Engineer: What is the target?

Analyst: The Veg protein from a bacterium of the Terrabacteria group, possibly just one domain of it. The binder is an antibody Fv.

Engineer: Here is the target sequence: MIEKIKNNLKEHLGEEVKIVFNSGRNRVEEYNAIITQMYNFVFVVKLIDGVNETKSFTYSDILTQTVEIQYQQK

And the starting design: VH: QVQLVESGPEMRKPGESLKISCKTSGYTFTDYSIAWVRQLPGKGLQWMGIIYTGSGRTRYHPSVQGHVTMSTDSSLTTAYLQWSSLKASDTGIYYCARDSDSEGNYLFWASWGQGTLVTVSS VL: DIQLTQSPDSLAVSLGERATINCKSSQSLSFGDDDLAFLAWYQHKSGQPPKLLFFWGSIRASGVSDRFSGSGSGTDFTLTIDNLQAEDVALYYCQHALRGMYNFGQGTKLEIK

In silico complex, binder last:
């Protein structure tokens, strides 16, 4: 459910997460990022590995498992 | 009216246990996080930890990790901070605080308890 | 680990004048000039709990006088109190909310000159 996905992300706003992005065709990308912004339908992350690149994803991307968020242990 | 009412002053000896409470009212307890902040003698404010009352997830400042435990009782709308073995250096004022609001702003604390004085001495 | 350093540690300002308190972060707390910062300001008066003044760097909390303003981005943040009043005597703290930590600066003591 999208609402549950949004609530989980809210608890981690400003925190480091690992993002696994499945772009299809045997392409899986992993990023270390900080969740920096949340909007109605999208959230924004800032990559912390090397290049300070910004990426955005929809909450639906998590629902469909195109994007997986792995929350860092304390 | 949002209220956080902390338990009264405590006097203990080093090595003793203690559990202090933060009773909340005026809002849905599981919708908001509770943070603990202390002020030791001659020091500034120090964040100790935060508990997300809906999920039960906790985060502790490294300086108190393993020394204190945060917990909640949702039926009593109460958050707790406890020590299994107090140190003299734990003497100070302990505040509970609730995040500012609702719409995804779990980060900043607008509602505060009045503080609990904890005194630990021989 | 993100460290916040406030300056000055203490200051004395005449009634009706402007007080300026700075907070410097060891890492950026914002991710673009237009982005909100993971920073708050609190006022702490003796015998009272802390009071939230600003959050997201510059957003005024409810019940905070227009004499107060919060500004800054990246690593440098400023709390300004115009037309200083006796009731403004307090300790002032910045706080970040990034990387799962919620640490305060060391505090700045504001007194009437």
């Amino acid at each position: 459910m999208i609402e549950k996905i949004k609530n989980n992300l809210k608890e981690h706003l400003g925190e480091e997460v690992k993002i696994v992005f499945n772009s299809g065709r045997n392409r899986v990308e992993e990023y270390n990022a900080i969740i920096t912004q949340m909007y109605n339908f999208v959230f924004v992350v800032k990559l912390i590995d090397g290049v300070n690149e910004t990426k955005s994803f929809t909450y639906s991307d998590i629902l469909t498992q195109t994007v997986e968020i792995q929350y860092q242990q304390k | 009216q949002v209220q956080l009412v902390e338990s009264g002053p405590e006097m203990r000896k080093p090595g003793e246990s203690l559990k202090i409470s933060c009773k909340t009212s005026g809002y849905t307890f599981t919708d908001y996080s509770i943070a603990w902040v202390r002020q030791l003698p001659g020091k500034g404010l120090q964040w100790m930890g935060i508990i997300y009352t809906g999920s039960g997830r906790t985060r502790y400042h490294p300086s108190v990790q393993g020394h204190v435990t945060m917990s909640t009782d949702s039926s009593l709308t109460t958050a707790y901070l406890q020590w299994s073995s107090l140190k003299a250096s734990d003497t100070g004022i302990y505040y509970c605080a609730r995040d500012s609001d609702s719409e995804g702003n779990y980060l900043f604390w607008a509602s505060w308890g009045q503080g609990t004085l904890v005194t630990v001495s021989s | 680990d993100i460290q916040l350093t406030q300056s000055p540690d203490s200051l004395a300002v005449s009634l009706g004048e402007r007080a300026t308190i700075n907070c410097k972060s060891s890492q950026s707390l914002s991710f673009g000039d237009d982005d909100l910062a993971f920073l708050a300001w609190y006022q702490h008066k003796s015998g009272q709990p802390p009071k939230l003044l600003f959050f997201w760097g510059s957003i005024r909390a409810s019940g905070v006088s227009d004499r107060f303003s919060g500004s800054g981005s990246g690593t440098d943040f400023t709390l300004t109190i115009d037309n200083l009043q006796a009731e403004d005597v307090a300790l002032y703290y910045c706080q970040h909310a990034l990387r799962g930590m919620y640490n305060f600066g060391q505090g700045t003591k504001l007194e009437i000159k």

Where does it sit?

Analyst: On a patch running from a helix, at K10 to H12, through L13 onto strands bearing G14 to E16, I34, T36 and K46. Those are target residues; the binder's carry HC or LC, for heavy or light chain, numbered sequentially along each. All structures and binding effects here are computed, not measured.

Engineer: Does LC F38I disrupt association with the target?

Analyst: Yes, severely, according to the prediction. The ring of LC F38, in CDR-L1, rests on G14 and T36. With isoleucine no reliable pose emerges, perhaps because the smaller side chain leaves that surface uncovered. The starting design remains the working design.

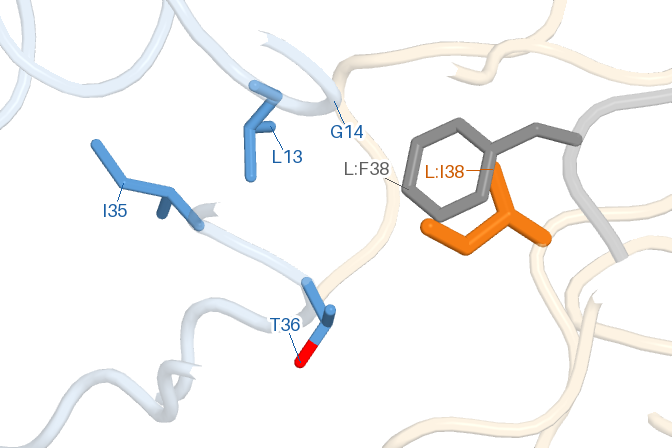
LC F38I near L13, G14, I35 and T36, with the old side chain gray, the new one orange and target residues blue. In every panel, a dashed line is a polar contact in that particular model; a bond that most other predictions lack is treated as absent in the text.

Engineer: Is binding worse or better with HC D31T?

Analyst: Better, as modelled, so this becomes the working design. In CDR-H1, the aspartate has no stable contact, while the threonine variant forms a backbone hydrogen bond to K10. Removing the charge may help the loop settle against the helix.

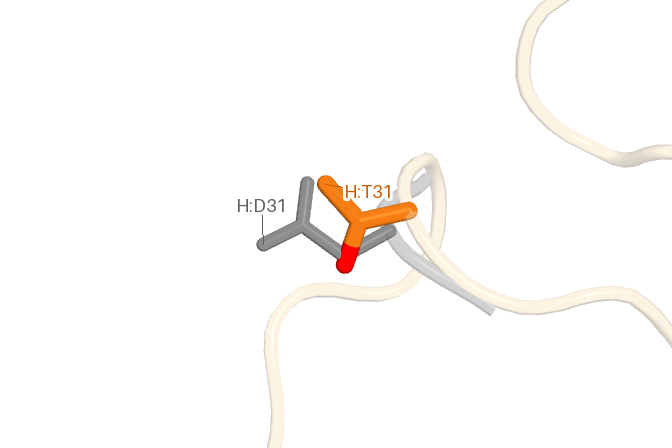
HC D31T, with the old binder laid onto the new pose and no target residue near enough to draw.

Engineer: Should HC D99E, HC Y106V and LC R99Y go into affinity maturation?

Analyst: No; together they are predicted to undermine binding. In CDR-H3, HC D99 forms a salt bridge with K10, and HC Y106 lies against K10, L13 and M38. LC R99, in CDR-L3, pairs with E16 and bonds backbone to backbone with G14. The variant's placement is uncertain, and any of the edits could be responsible.

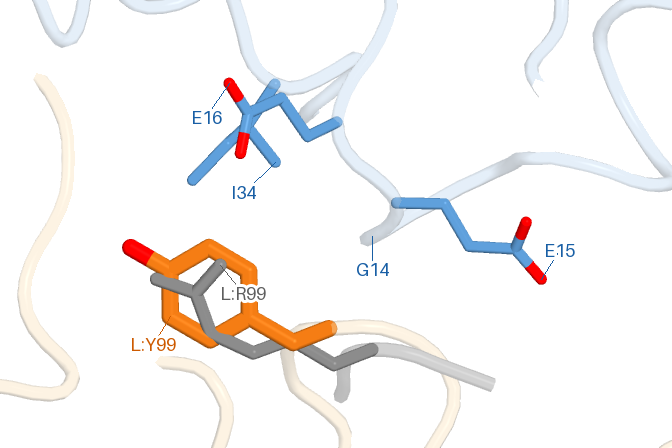
LC R99Y beside G14, E15, E16 and I34.

Engineer: Does a variant with HC Y32R, LC F38R and LC G100A bind less well than the working design?

Analyst: Yes, far less well in the prediction, with no dependable pose. HC Y32 only grazes K10, and LC G100 only grazes E15. Burying a charge where LC F38 covers G14 and T36 could be costly, but this trial cannot separate the causes.

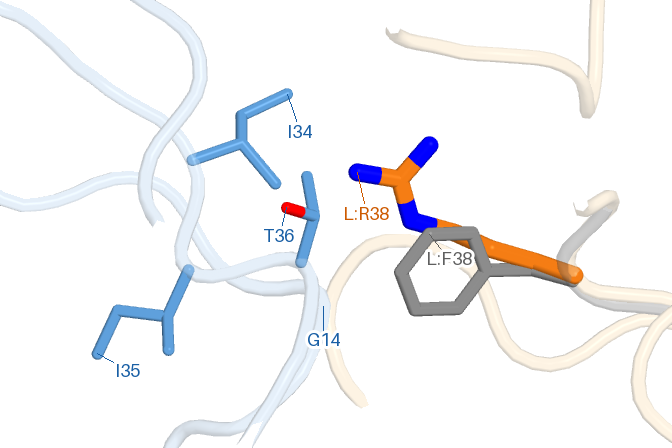
LC F38R laid onto the earlier pose, near G14, I34, I35 and T36.

Engineer: Do HC Y52L and HC Y106F disrupt association?

Analyst: Yes, the predicted loss is large, and the pose is unresolved. One edit removes the CDR-H2 ring lying on E11; the other strips the hydroxyl from the tyrosine against K10, L13 and M38. Either might matter.

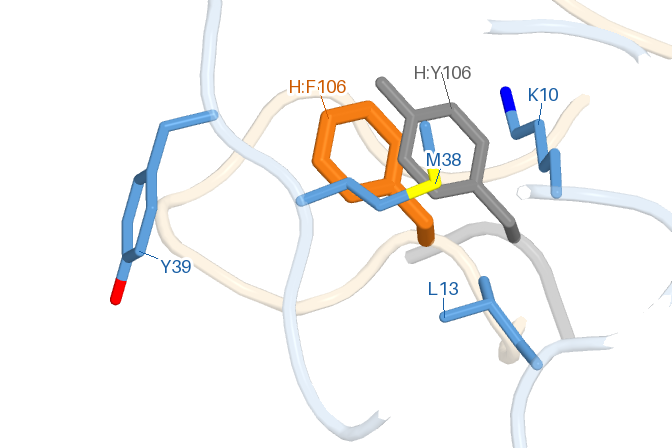
HC Y106F among K10, L13, M38 and Y39.

Engineer: Is binding worse or better with HC S55G and LC G57A?

Analyst: Predicted to be better, and both join the working design. HC G55 gives up serine's hydrogen bond to E11 and merely brushes N7 and E11. LC position 57 has no lasting contact either way. Elsewhere, HC Y52 gains packing on K10, and HC G104 a backbone hydrogen bond with M38. The loops may fit more closely, though neither edit can take sole credit.

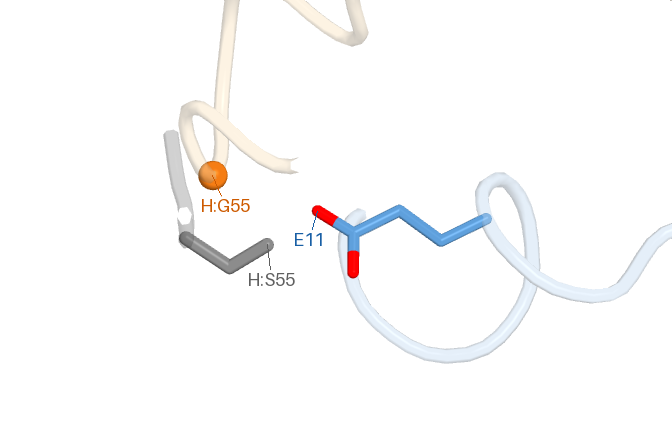
HC S55G next to E11.

Engineer: Should HC Y106L and LC R99K be carried forward?

Analyst: No; they seem to undermine predicted binding badly, leaving no trustworthy pose. Leucine lacks the flat ring that meets K10, L13 and M38. Lysine keeps a charge for E16, but has less reach and fewer hydrogen-bond donors than arginine. Their effects cannot be untangled.

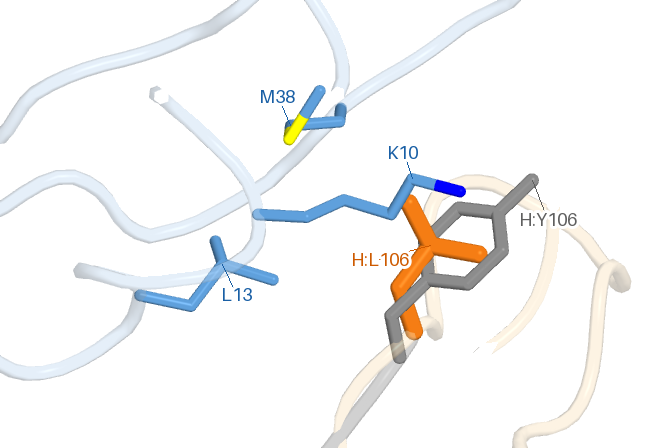
HC Y106L with K10, L13 and M38.

Engineer: Does the HC G55Y variant bind less well?

Analyst: Yes, it is expected to bind far less well. Glycine hardly reaches the helix, whereas tyrosine presses on N7, and HC Y52 loses its packing on K10. The extra bulk probably pushes CDR-H2 out of position, so a new contact can come at a net cost.

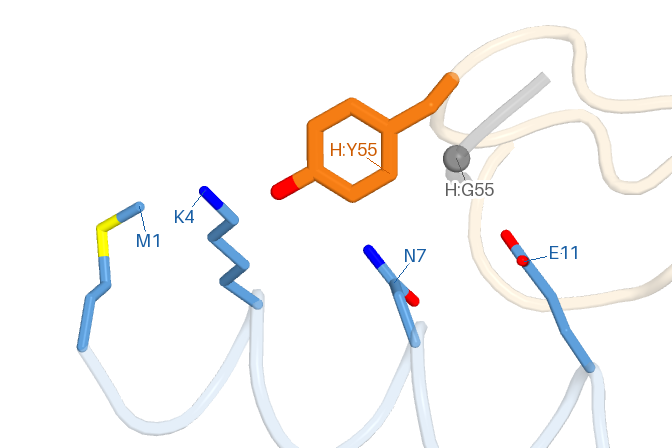
HC G55Y near M1, K4, N7 and E11.

Engineer: Do HC A110G, LC L36F and LC F38I disrupt association?

Analyst: No, they are predicted to promote it, and all three enter the working design. LC L36 only skims T36 and Q37; phenylalanine packs against both and K46. LC I38 keeps just a light touch on I34 and T36, and HC position 110 stays out of steady contact.

Elsewhere, HC R57 gains bonds to E15 and the E11 backbone, and LC L98 meets I34. Lost are HC Y106's contact with L13, LC W56's with T36, and LC F31's hydrogen bond to K46. Since LC F38I alone fares badly in the starting design, the new ring nearby may compensate, though no trial isolates that.

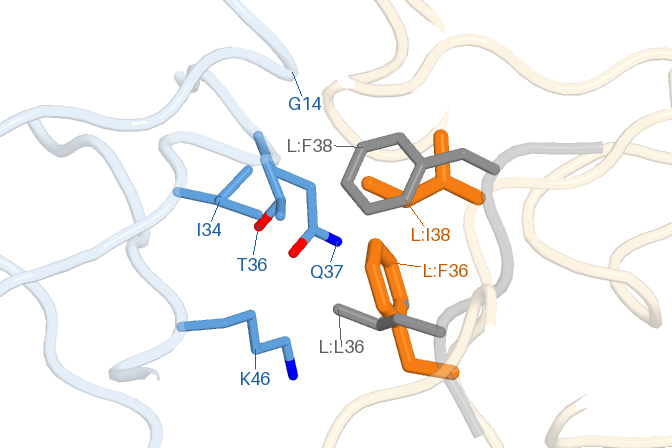
LC L36F and LC F38I with G14, I34, T36, Q37 and K46.

Engineer: Is binding worse or better with HC Y106I?

Analyst: Far worse, by prediction, and no convincing pose remains. This lone edit shows that the tyrosine against K10 and M38 matters. Branched isoleucine probably cannot reproduce its broad, flat face and polar tip.

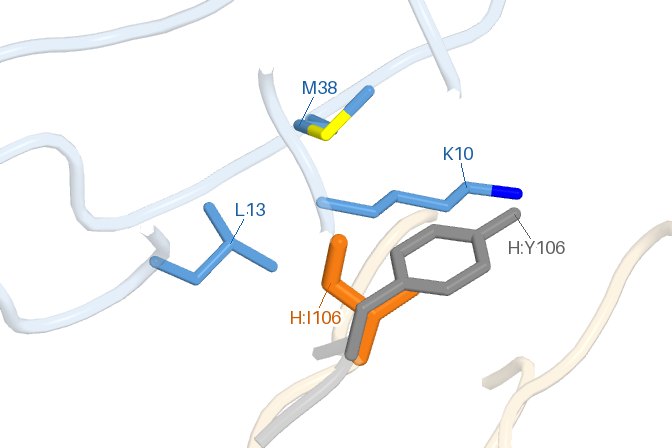
HC Y106I laid onto the earlier pose, near K10, L13 and M38.

Engineer: Should HC Y106F, LC F31L and LC R99P go into maturation?

Analyst: No; computed binding falls sharply, without a settled pose. Besides losing the tyrosine hydroxyl, the variant drops the CDR-L1 ring spanning I34, K46 and I48. Proline also has no charge for E16 and no backbone NH to donate, which may threaten the pairing with G14.

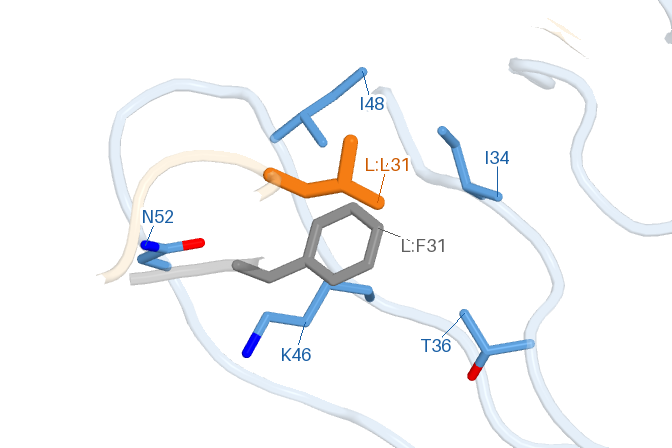
LC F31L amid I34, T36, K46, I48 and N52.

Engineer: With HC G56A, HC Y106H and LC R99L, does it bind less well?

Analyst: Yes, less well as modelled. HC H106 still lies against K10 and M38, while HC A56 loses glycine's faint contact with E11. LC L99 retains the backbone bond to G14 but neither the packing nor the salt bridge with E16, a plausible though unproven cause.

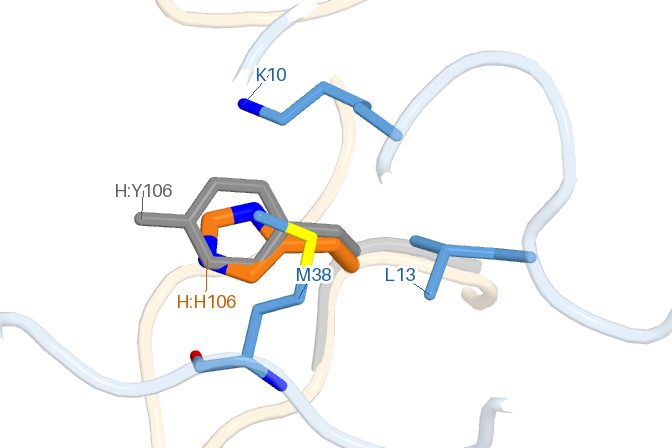
HC Y106H facing K10, L13 and M38.

Engineer: Does LC G32A disrupt association?

Analyst: No, predicted association is essentially unaffected. In CDR-L1, glycine grazes N52, while alanine rests against K46. That small contact apparently adds little, and the working design keeps glycine.

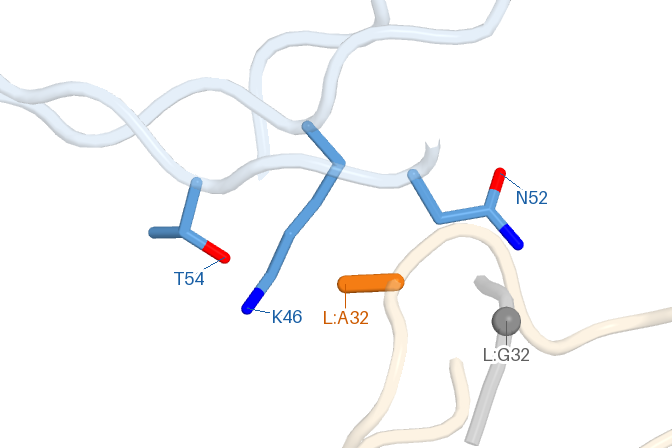
LC G32A near K46, N52 and T54.

Engineer: Is binding worse or better with HC R57Y?

Analyst: Much worse in the prediction. This CDR-H2 arginine lies along E11, hydrogen-bonds to its backbone and to H12, and forms a salt bridge with E15. Neutral, rigid tyrosine is unlikely to serve all those partners, and the variant has no clear pose.

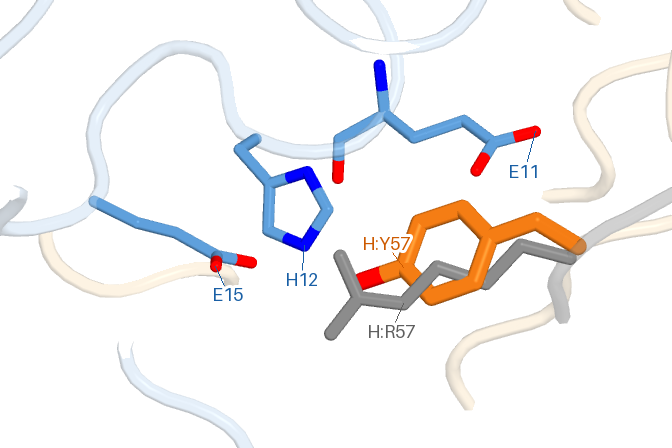
HC R57Y laid onto the earlier pose, beside E11, H12 and E15.

Engineer: Should HC R57N be taken forward?

Analyst: No; it seems to undermine modelled binding heavily, again leaving the pose uncertain. Asparagine can hydrogen-bond, but it is short and uncharged. Both replacements suggest that E11, H12 and E15 call for a long, positive side chain.

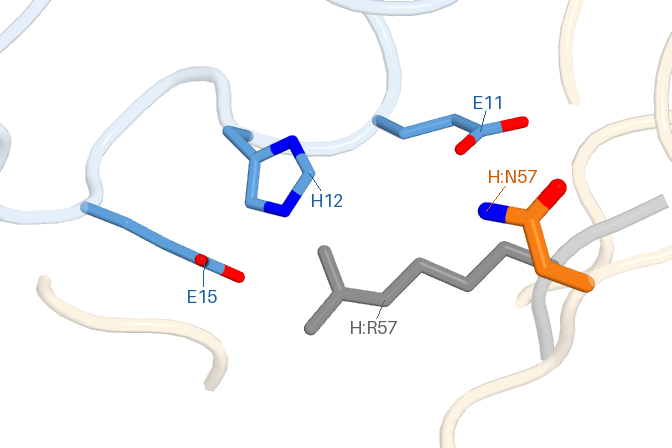
HC R57N laid onto the earlier pose, facing E11, H12 and E15.

Engineer: Does a variant with HC Y52F, LC F36Y and LC W56F bind less well?

Analyst: Yes, far less well by computation, and the pose shifts. HC F52 still covers K10 and E11, and LC F56 still meets Q37. LC Y36, however, loses T36 and only brushes Q37 and K46. Its hydroxyl may fit poorly, although the other edits could contribute.

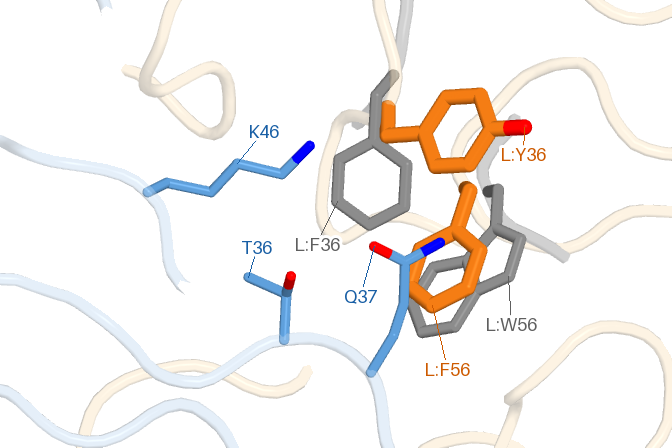
LC F36Y and LC W56F with T36, Q37 and K46.

Engineer: Do LC F31W and LC G32Q disrupt association?

Analyst: Yes, strongly, as predicted, and no credible pose results. Both enlarge CDR-L1, where phenylalanine fits against I34, K46 and I48 and glycine just reaches N52. Crowding is a reasonable guess, from either edit.

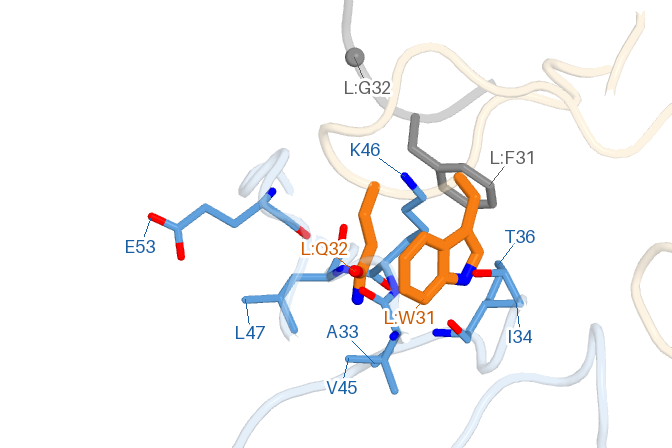
LC F31W and LC G32Q laid onto the earlier pose, near target residues including I34, T36 and K46.

Engineer: Which design is best overall?

Analyst: The working design, carrying HC D31T, HC S55G, HC A110G, LC L36F, LC F38I and LC G57A. Its predicted binding is far better than the start's, with moderate confidence in the interface.

Its sequence is: VH: QVQLVESGPEMRKPGESLKISCKTSGYTFTTYSIAWVRQLPGKGLQWMGIIYTGGGRTRYHPSVQGHVTMSTDSSLTTAYLQWSSLKASDTGIYYCARDSDSEGNYLFWGSWGQGTLVTVSS VL: DIQLTQSPDSLAVSLGERATINCKSSQSLSFGDDDFAILAWYQHKSGQPPKLLFFWASIRASGVSDRFSGSGSGTDFTLTIDNLQAEDVALYYCQHALRGMYNFGQGTKLEIK

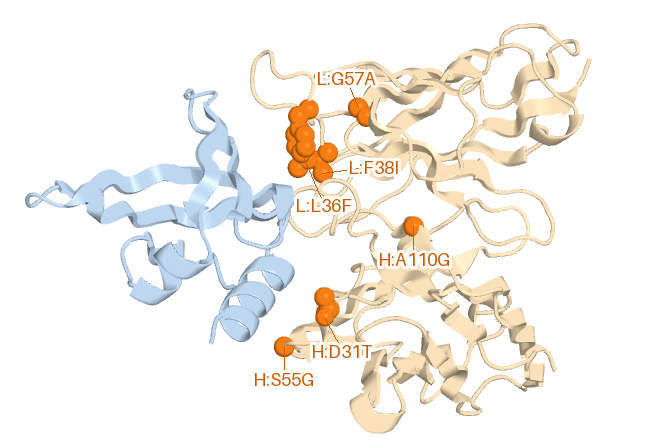
The final complex, with the target pale blue, the binder pale orange and side chains that differ from the start as orange spheres.

Engineer: What does this target want from a binder?

Analyst: The predictions favor positive side chains facing its glutamates: HC R57 and HC R59 at E15 and, on less direct evidence, LC R99 at E16. They favor aromatic faces too, with HC Y106 against K10 and M38, HC Y52 over K10 and E11, and LC F31 and LC F36 across the strands around K46. HC L107 covers L13, LC D34 pairs with K46, and backbone bonds from HC T31, HC G104 and LC R99 hold K10, M38 and G14.

They argue against bulk at HC position 55, replacing HC R57 or HC Y106, and shrinking LC F38 on its own. Even ring-for-ring swaps deserve caution, though those appear only in combination.